# Antibody mutations against a Bacillus glutaredoxin family protein

The target is a glutaredoxin family protein from Bacillus: MKIKEVIIYTNPFCMPCIWVKNWLDSKKINYAEKVIVDNEENFNELKTLNSEGTPTIRVSYEDGTEEIIIGYLVDKLEKVFHIK

The starting antibody Fv, numbered sequentially along each chain: VH: EVQLLESGGGLVQPGGSLRLSCAASGFTYVPGEDSWVRQAPGKGLEWVSSIYTLTGYTYYADSVKGRFTISRDNSKNTLYLQMNSLRAEDTAVYYCARPTGDPDRGYYYTQVWGQGTTVTVSS VL: QAVLTQPASLSASPGASASLTCTLRSGISVGGQMIYWYQQKPGSPPQYLLRYKSDSHKQQGSGVPSRFSGSKDASANAGILLISGLQSEDEADYYCMILIPSYYVFGGGTKLTVL

Here is the predicted structure of the unmutated complex.
């Protein structure tokens, strides 16, 4: 199953958001950042994902399915991106 | 009106302890980090510690790690800084800073700072 | 080398513009950073002004006049706070800040004098 898009939802005062971005960068994974407190659309998107906070990582696949990771969860990140 | 009020500062000898408090009122909750930032006399701002409100993860500057503990009391909406093994270089005004939402647009927020409490570490 | 470097002082005339720089040390690219800016007037606590990463990722603090704005100079590896139409009340110390892994880091501050 091929990944189409990776979005990370962040908060400007969120250290775990920095940890996720650094992890993604270290694995050379491309992503878009959506800051939830700068834009009403971004805030509303986060709520539709049943997430209470940041970081939230939204992984969209080419078949239209998605994986949602809430928090800095390295084991889950490694599983979703097939990294050991 | 959004307000932060620090207390607990004072004069203490090296090796002593103090507990700072920061009481909050009028805040609109947003996810974010509550912080302590200090300013030594005539110097710039130095970040001390933060706690992420949603998860409780804590972070410390290297200069205070192992000596200071940040915490919150949910029932009192109050942020604390327990300072142990105080040194002369800890002398500063200590500010708390906290994100809050915009009452008219709950998805925008600002960061509010208290007036500060003075800690003096001196023999 | 300090993580963030700001000039200690800057002077400008009323009505003019001031560009306050915040230079990141080698190894940290300004392009990837959200730069936060704070104002501190004498005898007062710091006040959040704005943050800037790009024109699509920026935010003006509540009640902060539109004459304050953020930008970057990539060739100098620096964030910039621009204050246009300087007024006497803009005389203050200005700090930049960034988040790096596990740390909030402030610059040393710039004292802006309006004369």
């Amino acid at each position: 199953m091929k990944i189409k898009e990776v979005i990370i939802y962040t908060n400007p005062f969120c250290m775990p958001c920095i940890w996720v971005k650094n992890w993604l960068d270290s694995k050379k994974i491309n992503y878009a950042e959506k800051v939830i407190v700068d834009n009403e659309e971004n805030f509303n998107e986060l709520k539709t994902l049943n997430s209470e906070g940041t970081p939230t990582i939204r992984v969209s696949y080419e078949d239209g399915t998605e994986e949602i990771i809430i928090g800095y969860l390295v084991d889950k990140l490694e599983k979703v991106f097939h990294i050991k | 009106e959004v307000q932060l009020l620090e207390s607990g500062g004072g004069l203490v000898q090296p090796g002593g302890s103090l507990r700072l408090s920061c009481a909050a009122s009028g805040f609109t909750y947003v996810p974010g980090e509550d912080s302590w930032v200090r300013q030594a006399p005539g110097k710039g701002l130095e970040w001390v510690s933060s706690i992420y409100t949603l998860t409780g993860y804590t972070y410390y500057a290297d200069s205070v790690k192992g000596r200071f503990t940040i915490s919150r009391d949910n029932s009192k909406n109050t942020l604390y800084l327990q300072m142990n093994s105080l040194r002369a270089e800890d002398t500063a005004v200590y500010y708390c800073a906290r994100p809050t939402g915009d009452p008219d647009r709950g998805y925008y927020y600002t960061q509010v700072w208290g007036q500060g409490t003075t800690v003096t570490v001196s023999s | 080398q300090a993580v963030l470097t700001q000039p200690a002082s800057l002077s400008a005339s009323p009505g003019a513009s001031a560009s306050l720089t915040c230079t990141l040390r080698s190894g940290i690219s300004v392009g990837g950073q959200m730069i936060y800016w704070y104002q501190q007037k004498p005898g007062s606590p710091p006040q959040y002004l704005l943050r800037y990463k790009s024109d699509s990722h920026k935010q003006q603090g509540s009640g902060v006049p539109s004459r304050f704005s953020g930008s970057k100079d990539a060739s100098a590896n620096a964030g910039i706070l621009l204050i246009s139409g300087l007024q006497s009340e803009d005389e203050a110390d200005y700090y930049c800040m960034i988040l790096i892994p596990s740390y909030y880091v402030f610059g040393g501050g710039t004292k802006l004098t309006v004369l």

Every structure and binding effect here is a computational prediction, not a measurement.

## Light-chain Y36R+L99K+Y103F

Is Y36R+L99K+Y103F a stronger binder than the start, a weaker one, or no different?

Prediction: Weaker. Light-chain Y36 originally packs against target P12 and F13, and light-chain L99 against target I18. Positive charges may suit this nonpolar patch poorly, but the mutant cannot be placed reliably, so its contacts are unknown.

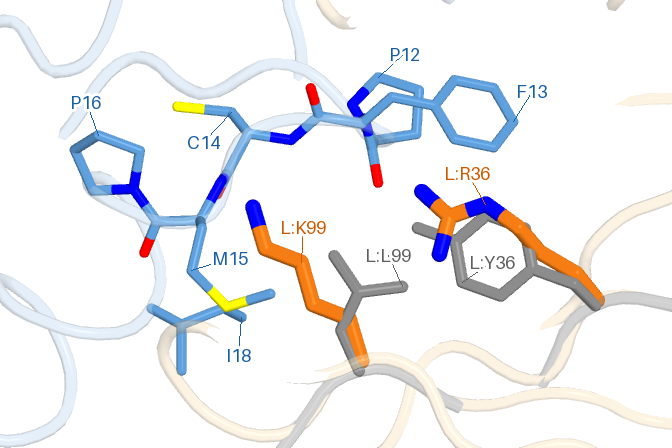
Light-chain L99K and Y36R, laid onto the earlier pose near target P12, F13 and I18, with old side chains gray, new ones orange and target residues blue. In every panel, a dashed line is a polar contact in that particular model; some don't hold up in repeat predictions, and the text doesn't count them.

## Heavy-chain Y59L + light-chain P101T+Y104I

Should I expect these mutations to leave binding intact, or change it?

Prediction: Change it, for the worse. The three replaced rings cover target M15, I18 and W19, and losing them may loosen the fit along that helix. No dependable bound arrangement emerges, and the starting design stays.

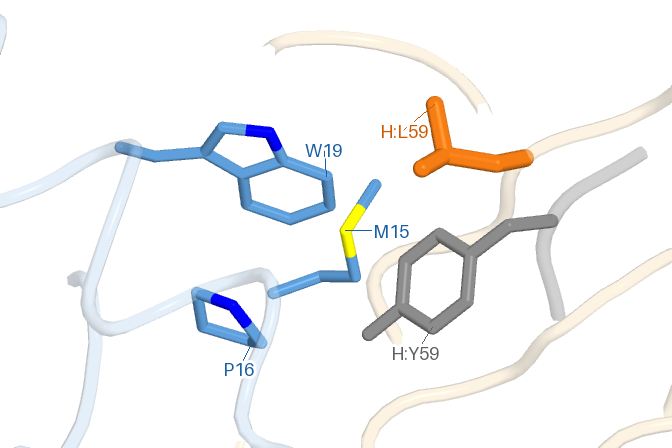
Heavy-chain Y59L with target M15, P16 and W19.

## Light-chain Y103G

How does Y103G compare with the best design so far?

Prediction: It probably outperforms it by a wide margin, and is carried forward. Tyrosine and glycine both only graze target M15, so the benefit seems indirect, perhaps from letting the loop settle. Light-chain M97 and L99 now reach target F13, and the light-chain P101 backbone hydrogen-bonds to target W19. Light-chain Y36 moves its hydrogen bond along the target backbone from P12 to F13.

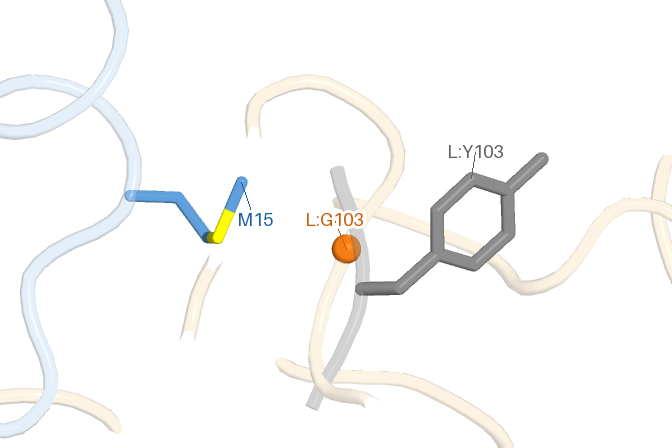
Light-chain Y103G with target M15.

## Light-chain Y36F+L99R+Y104T

Does Y36F+L99R+Y104T show enhanced affinity over the best design so far?

Prediction: No, comparable. Light-chain positions 36 and 104 lose hydrogen bonds to the target F13 backbone, and 104 loses most of its packing. New bonds from light-chain R99 and heavy-chain Y57 to the target backbone, at P12 and Y72 respectively, may compensate.

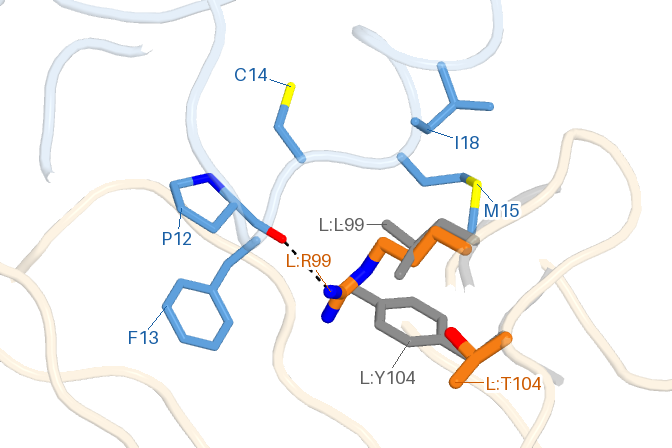
Light-chain L99R and Y104T with target P12, F13, M15 and I18.

## Light-chain M34Y

Would M34Y be a stronger or a weaker candidate for binding?

Prediction: Weaker, it seems. The methionine has no lasting target contact, and tyrosine only brushes target E33 and V35. Light-chain M97 and L99 lose their packing against target F13, which may outweigh a restored hydrogen bond from light-chain Y36 to the target P12 backbone.

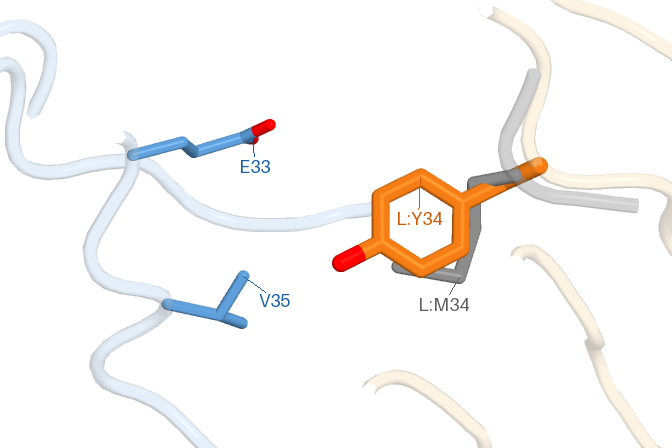
Light-chain M34Y with target E33 and V35.

## Heavy-chain Y109D + light-chain P101R+Y104A

Where does this mutant belong: stronger binder, weaker binder, or no change?

Prediction: Much weaker binder. Heavy-chain Y109 lies against target P12, F13 and V37, while the two light-chain residues cover target F13, M15, I18 and N22. Two charges and a small alanine plausibly spoil this largely nonpolar fit, though the mutant's placement is too uncertain to tell.

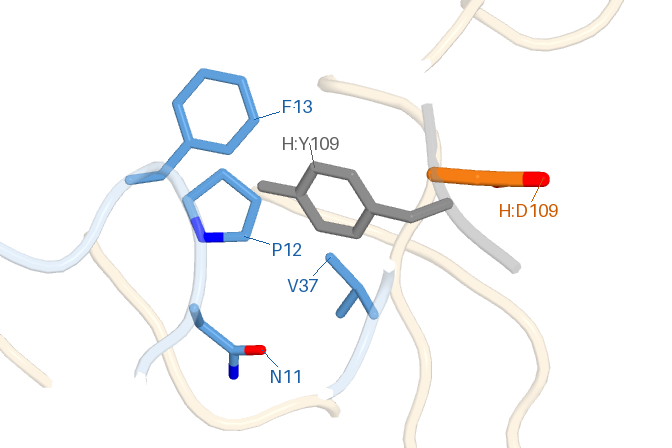
Heavy-chain Y109D with target N11, P12, F13 and V37.

## Heavy-chain E33Y+L54Y + light-chain Y36F

Are these mutations likely to change binding or leave it intact?

Prediction: Leave it about intact, although the antibody shifts. Heavy-chain Y33 loses the glutamate's hydrogen bonds to the target backbone at F13 and M15, and light-chain F36 keeps its packing but loses its hydrogen bond. Heavy-chain Y54 adds a bond to the target E52 backbone, possibly offsetting these losses.

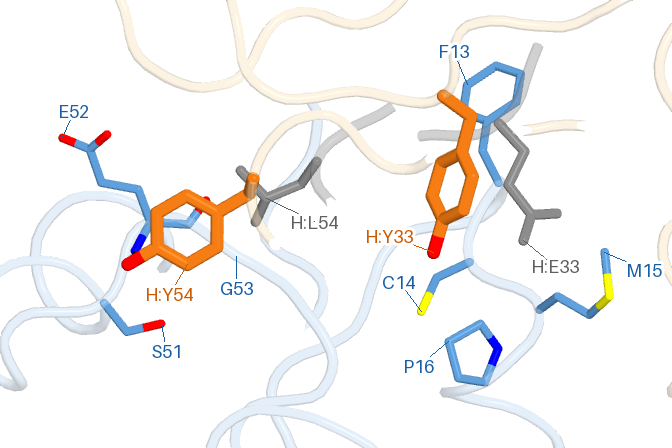
Heavy-chain E33Y and L54Y with target F13, C14, E52 and G53.

## Heavy-chain L54E+Y107F + light-chain Y104M

How does this mutant fare against the best design so far?

Prediction: It probably falls far short. Heavy-chain E54 gains a hydrogen bond to the target T54 backbone, and heavy-chain F107 adds contact with target D38. Light-chain M104, however, loses the tyrosine's hold on target F13 and M15, and heavy-chain P31 loses its bond to target N11. These losses may dominate, but no single mutation can be blamed.

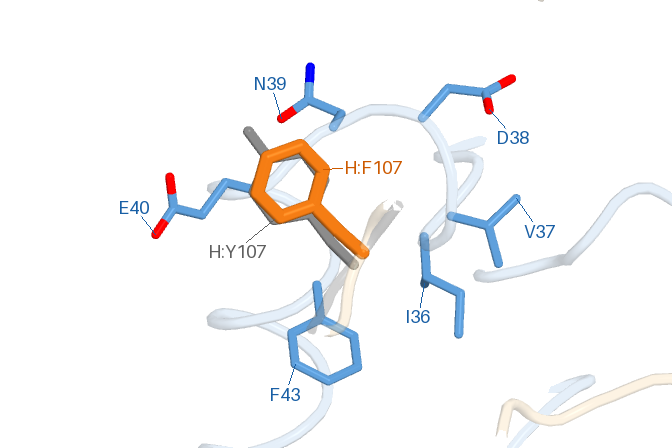
Heavy-chain Y107F with target D38, N39, E40 and F43.

## Heavy-chain E33D+T55Q + light-chain M34Y

Is this mutant's affinity enhanced over the best design so far?

Prediction: Yes, enhanced, and all three mutations are kept. The shorter heavy-chain D33 preserves both hydrogen bonds to the target backbone. Heavy-chain Q55 newly skims target T54 and G71, while nearby heavy-chain Y57 gains a bond to the target Y72 backbone. Light-chain Y34, unfavorable alone, now packs against target V35 and hydrogen-bonds to D38, so its effect may depend on its company.

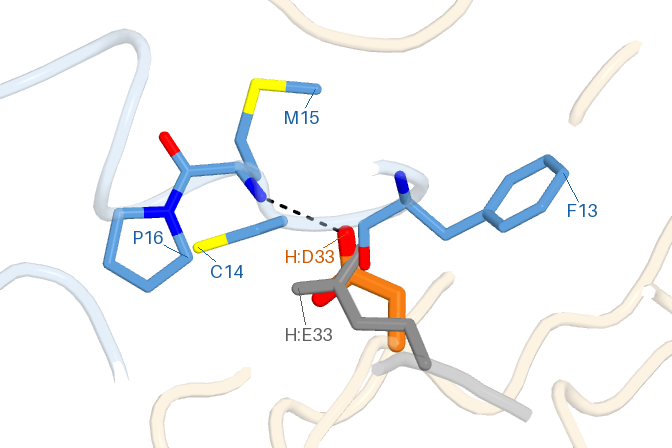
Heavy-chain E33D with target F13, C14, M15 and P16.

## Heavy-chain V30I+Y52D+Q111L

Would V30I+Y52D+Q111L make a stronger or a weaker candidate?

Prediction: Stronger, it seems, and the set is carried forward. Heavy-chain I30 reaches target V37, where valine made no stable contact, and heavy-chain L111 replaces a polar group against target F13. Heavy-chain D52 keeps contact with target P16 but gives up C14 and the hydrogen bonds to T54. Better nonpolar packing may outweigh that cost.

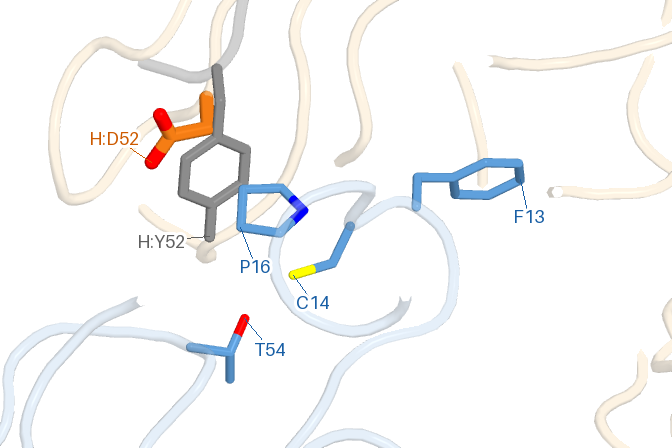
Heavy-chain Y52D with target C14, P16 and T54.

## Light-chain L99M

Does L99M count as a stronger binder, a weaker binder, or no change?

Prediction: Essentially no change. Methionine keeps leucine's contacts with target M15 and I18 and adds F13 and C14. The extra reach brings no evident benefit, so leucine stays.

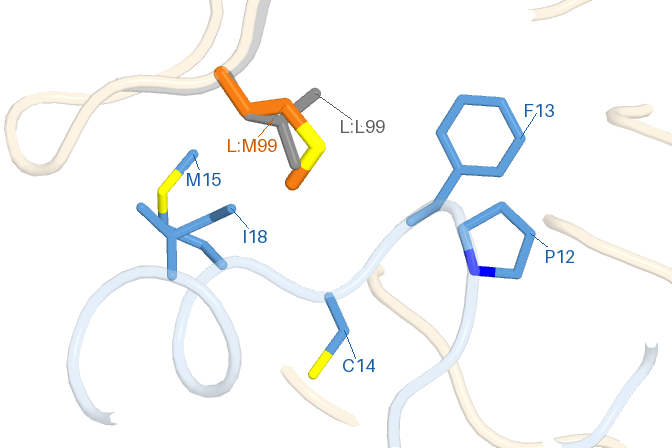
Light-chain L99M with target F13, C14, M15 and I18.

## Light-chain P101M

Should I expect P101M to preserve binding, or change it?

Prediction: Roughly preserve it. Packing moves from target I18 to W19 and N22, apparently an even trade, and the residue's backbone still hydrogen-bonds to target W19.

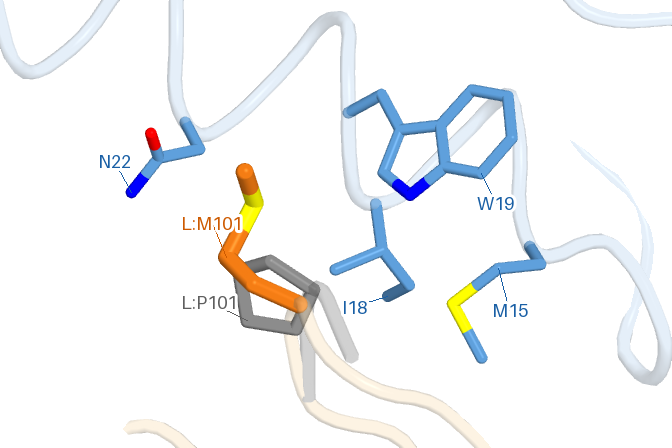
Light-chain P101M with target I18, W19 and N22.

## Heavy-chain D33W + light-chain R51M+P101M

How does this mutant measure up to the best design so far?

Prediction: It probably underperforms it badly. Heavy-chain W33 spreads over target F13 through P16 but loses both of aspartate's hydrogen bonds, and heavy-chain I30 leaves target V37. Light-chain M51 retains arginine's contact with target P12. Since P101M alone is neutral, suspicion falls on the other two mutations, especially the bulky tryptophan.

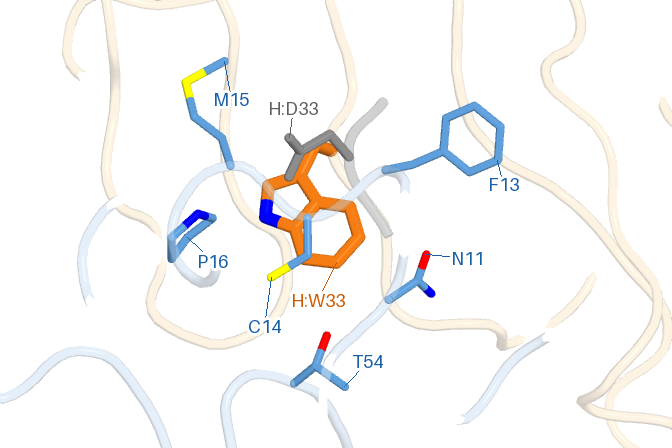
Heavy-chain D33W with target F13, C14, M15 and P16.

## Heavy-chain D33W+P99V + light-chain P101E

Does this mutant gain affinity over the best design so far?

Prediction: No, it is greatly diminished. Heavy-chain V99 sits closer to target F13 than proline does, and light-chain E101 trades packing against target I18 for a hydrogen bond to N22. Heavy-chain W33 bonds to the target backbone at F13 but not M15. Heavy-chain I30 and P31 lose contacts, suggesting that tryptophan displaces their loop.

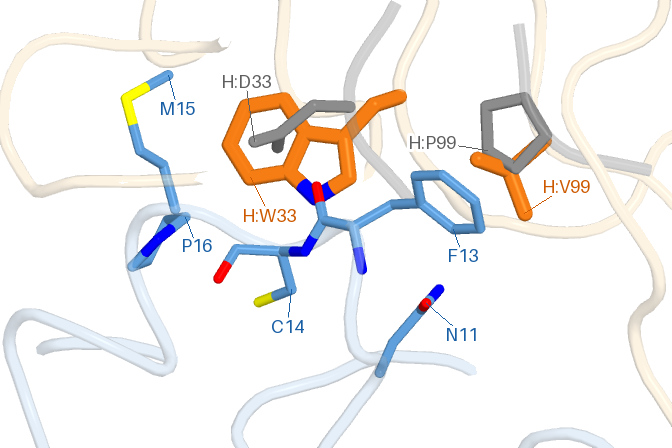
Heavy-chain D33W and P99V with target N11, F13 and M15.

## Heavy-chain Y29T+L111V + light-chain I100T

Would this mutant be a stronger or a weaker candidate?

Prediction: Weaker, it seems. Heavy-chain T29 loses tyrosine's hydrogen bond to the target E52 backbone. The smaller heavy-chain V111 still meets target F13, but light-chain Y48 no longer does. Either loss could matter, whereas light-chain position 100 only grazes target M15 and I18, before and after.

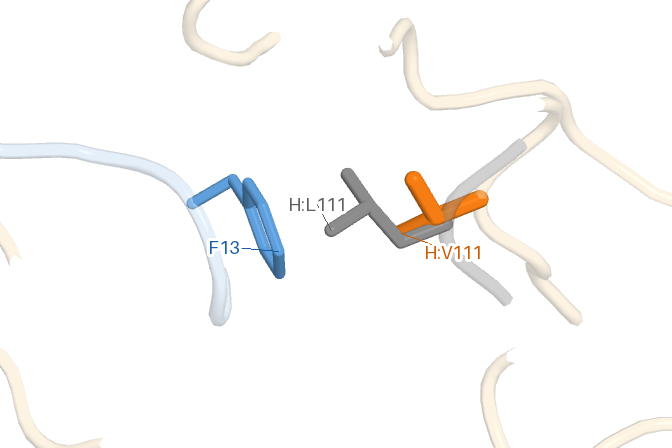
Heavy-chain L111V with target F13.

## Heavy-chain L54F

Which describes L54F: stronger binder, weaker binder, or no change?

Prediction: No appreciable change. Phenylalanine keeps leucine's contacts with target G53, T54 and I70 and adds E52. Heavy-chain Y29 loses its bond to the target E52 backbone, perhaps cancelling the gain.

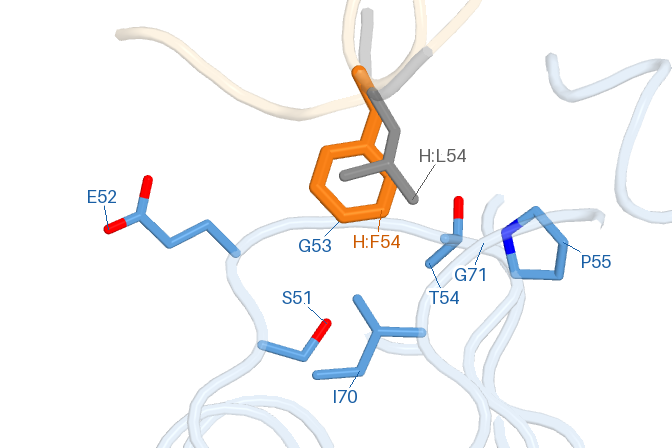
Heavy-chain L54F with target E52, G53, T54 and I70.

## Heavy-chain Y57N

Should Y57N leave binding intact, or change it?

Prediction: Leave it about intact. Asparagine stays against target W19 but loses the packing and hydrogen bond at target Y72, while heavy-chain Y59 picks up target P16. Those Y72 contacts appear dispensable.

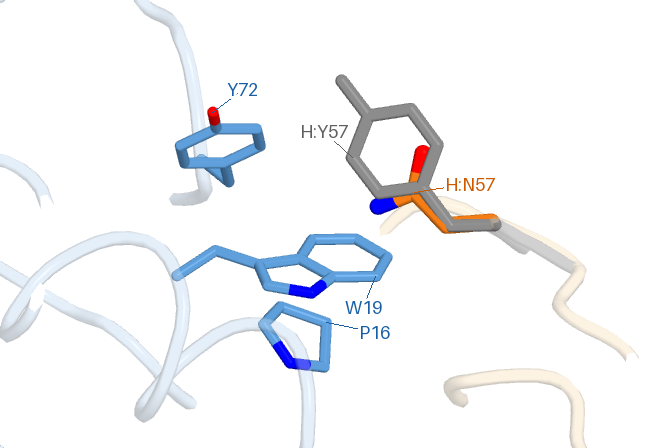
Heavy-chain Y57N with target P16, W19 and Y72.

## Which design is best overall?

The best design carries heavy-chain V30I+E33D+Y52D+T55Q+Q111L and light-chain M34Y+Y103G. It is predicted to bind far better than the start, with a confidently modelled interface.

Its sequence: VH: EVQLLESGGGLVQPGGSLRLSCAASGFTYIPGDDSWVRQAPGKGLEWVSSIDTLQGYTYYADSVKGRFTISRDNSKNTLYLQMNSLRAEDTAVYYCARPTGDPDRGYYYTLVWGQGTTVTVSS VL: QAVLTQPASLSASPGASASLTCTLRSGISVGGQYIYWYQQKPGSPPQYLLRYKSDSHKQQGSGVPSRFSGSKDASANAGILLISGLQSEDEADYYCMILIPSGYVFGGGTKLTVL

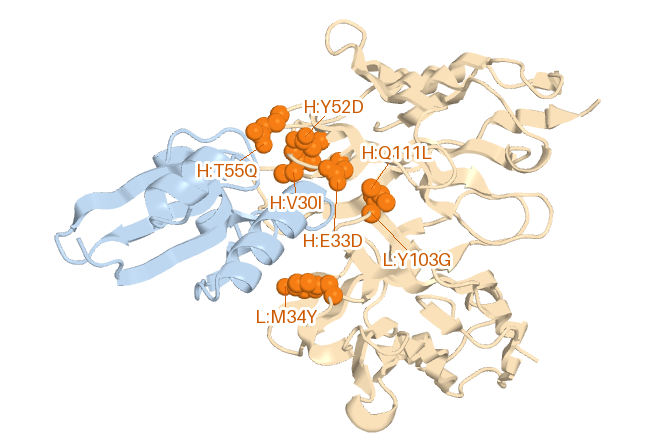
The final complex, with the target pale blue, the binder pale orange and side chains that differ from the start as orange spheres.

## What does this target want from a binder?

The predictions favor aromatic and aliphatic cover for target P12 and F13, from heavy-chain Y109 and L111 and light-chain Y36 and Y48. Target M15, I18 and W19 take similar partners in heavy-chain Y59 and light-chain L99, P101 and Y104. Between these patches, a compact acidic residue at heavy-chain 33 hydrogen-bonds to the target backbone. Glycine in place of tyrosine at light-chain 103 gives the only gain traceable to one mutation, apparently by helping its neighbors fit.

The predictions tolerate methionine at light-chain 99 or 101, phenylalanine at heavy-chain 54 and asparagine at heavy-chain 57. They disfavor tryptophan at heavy-chain 33, multiple new charges against the nonpolar patches, and most mutants that replace light-chain Y104, although each warning rests on combined mutations.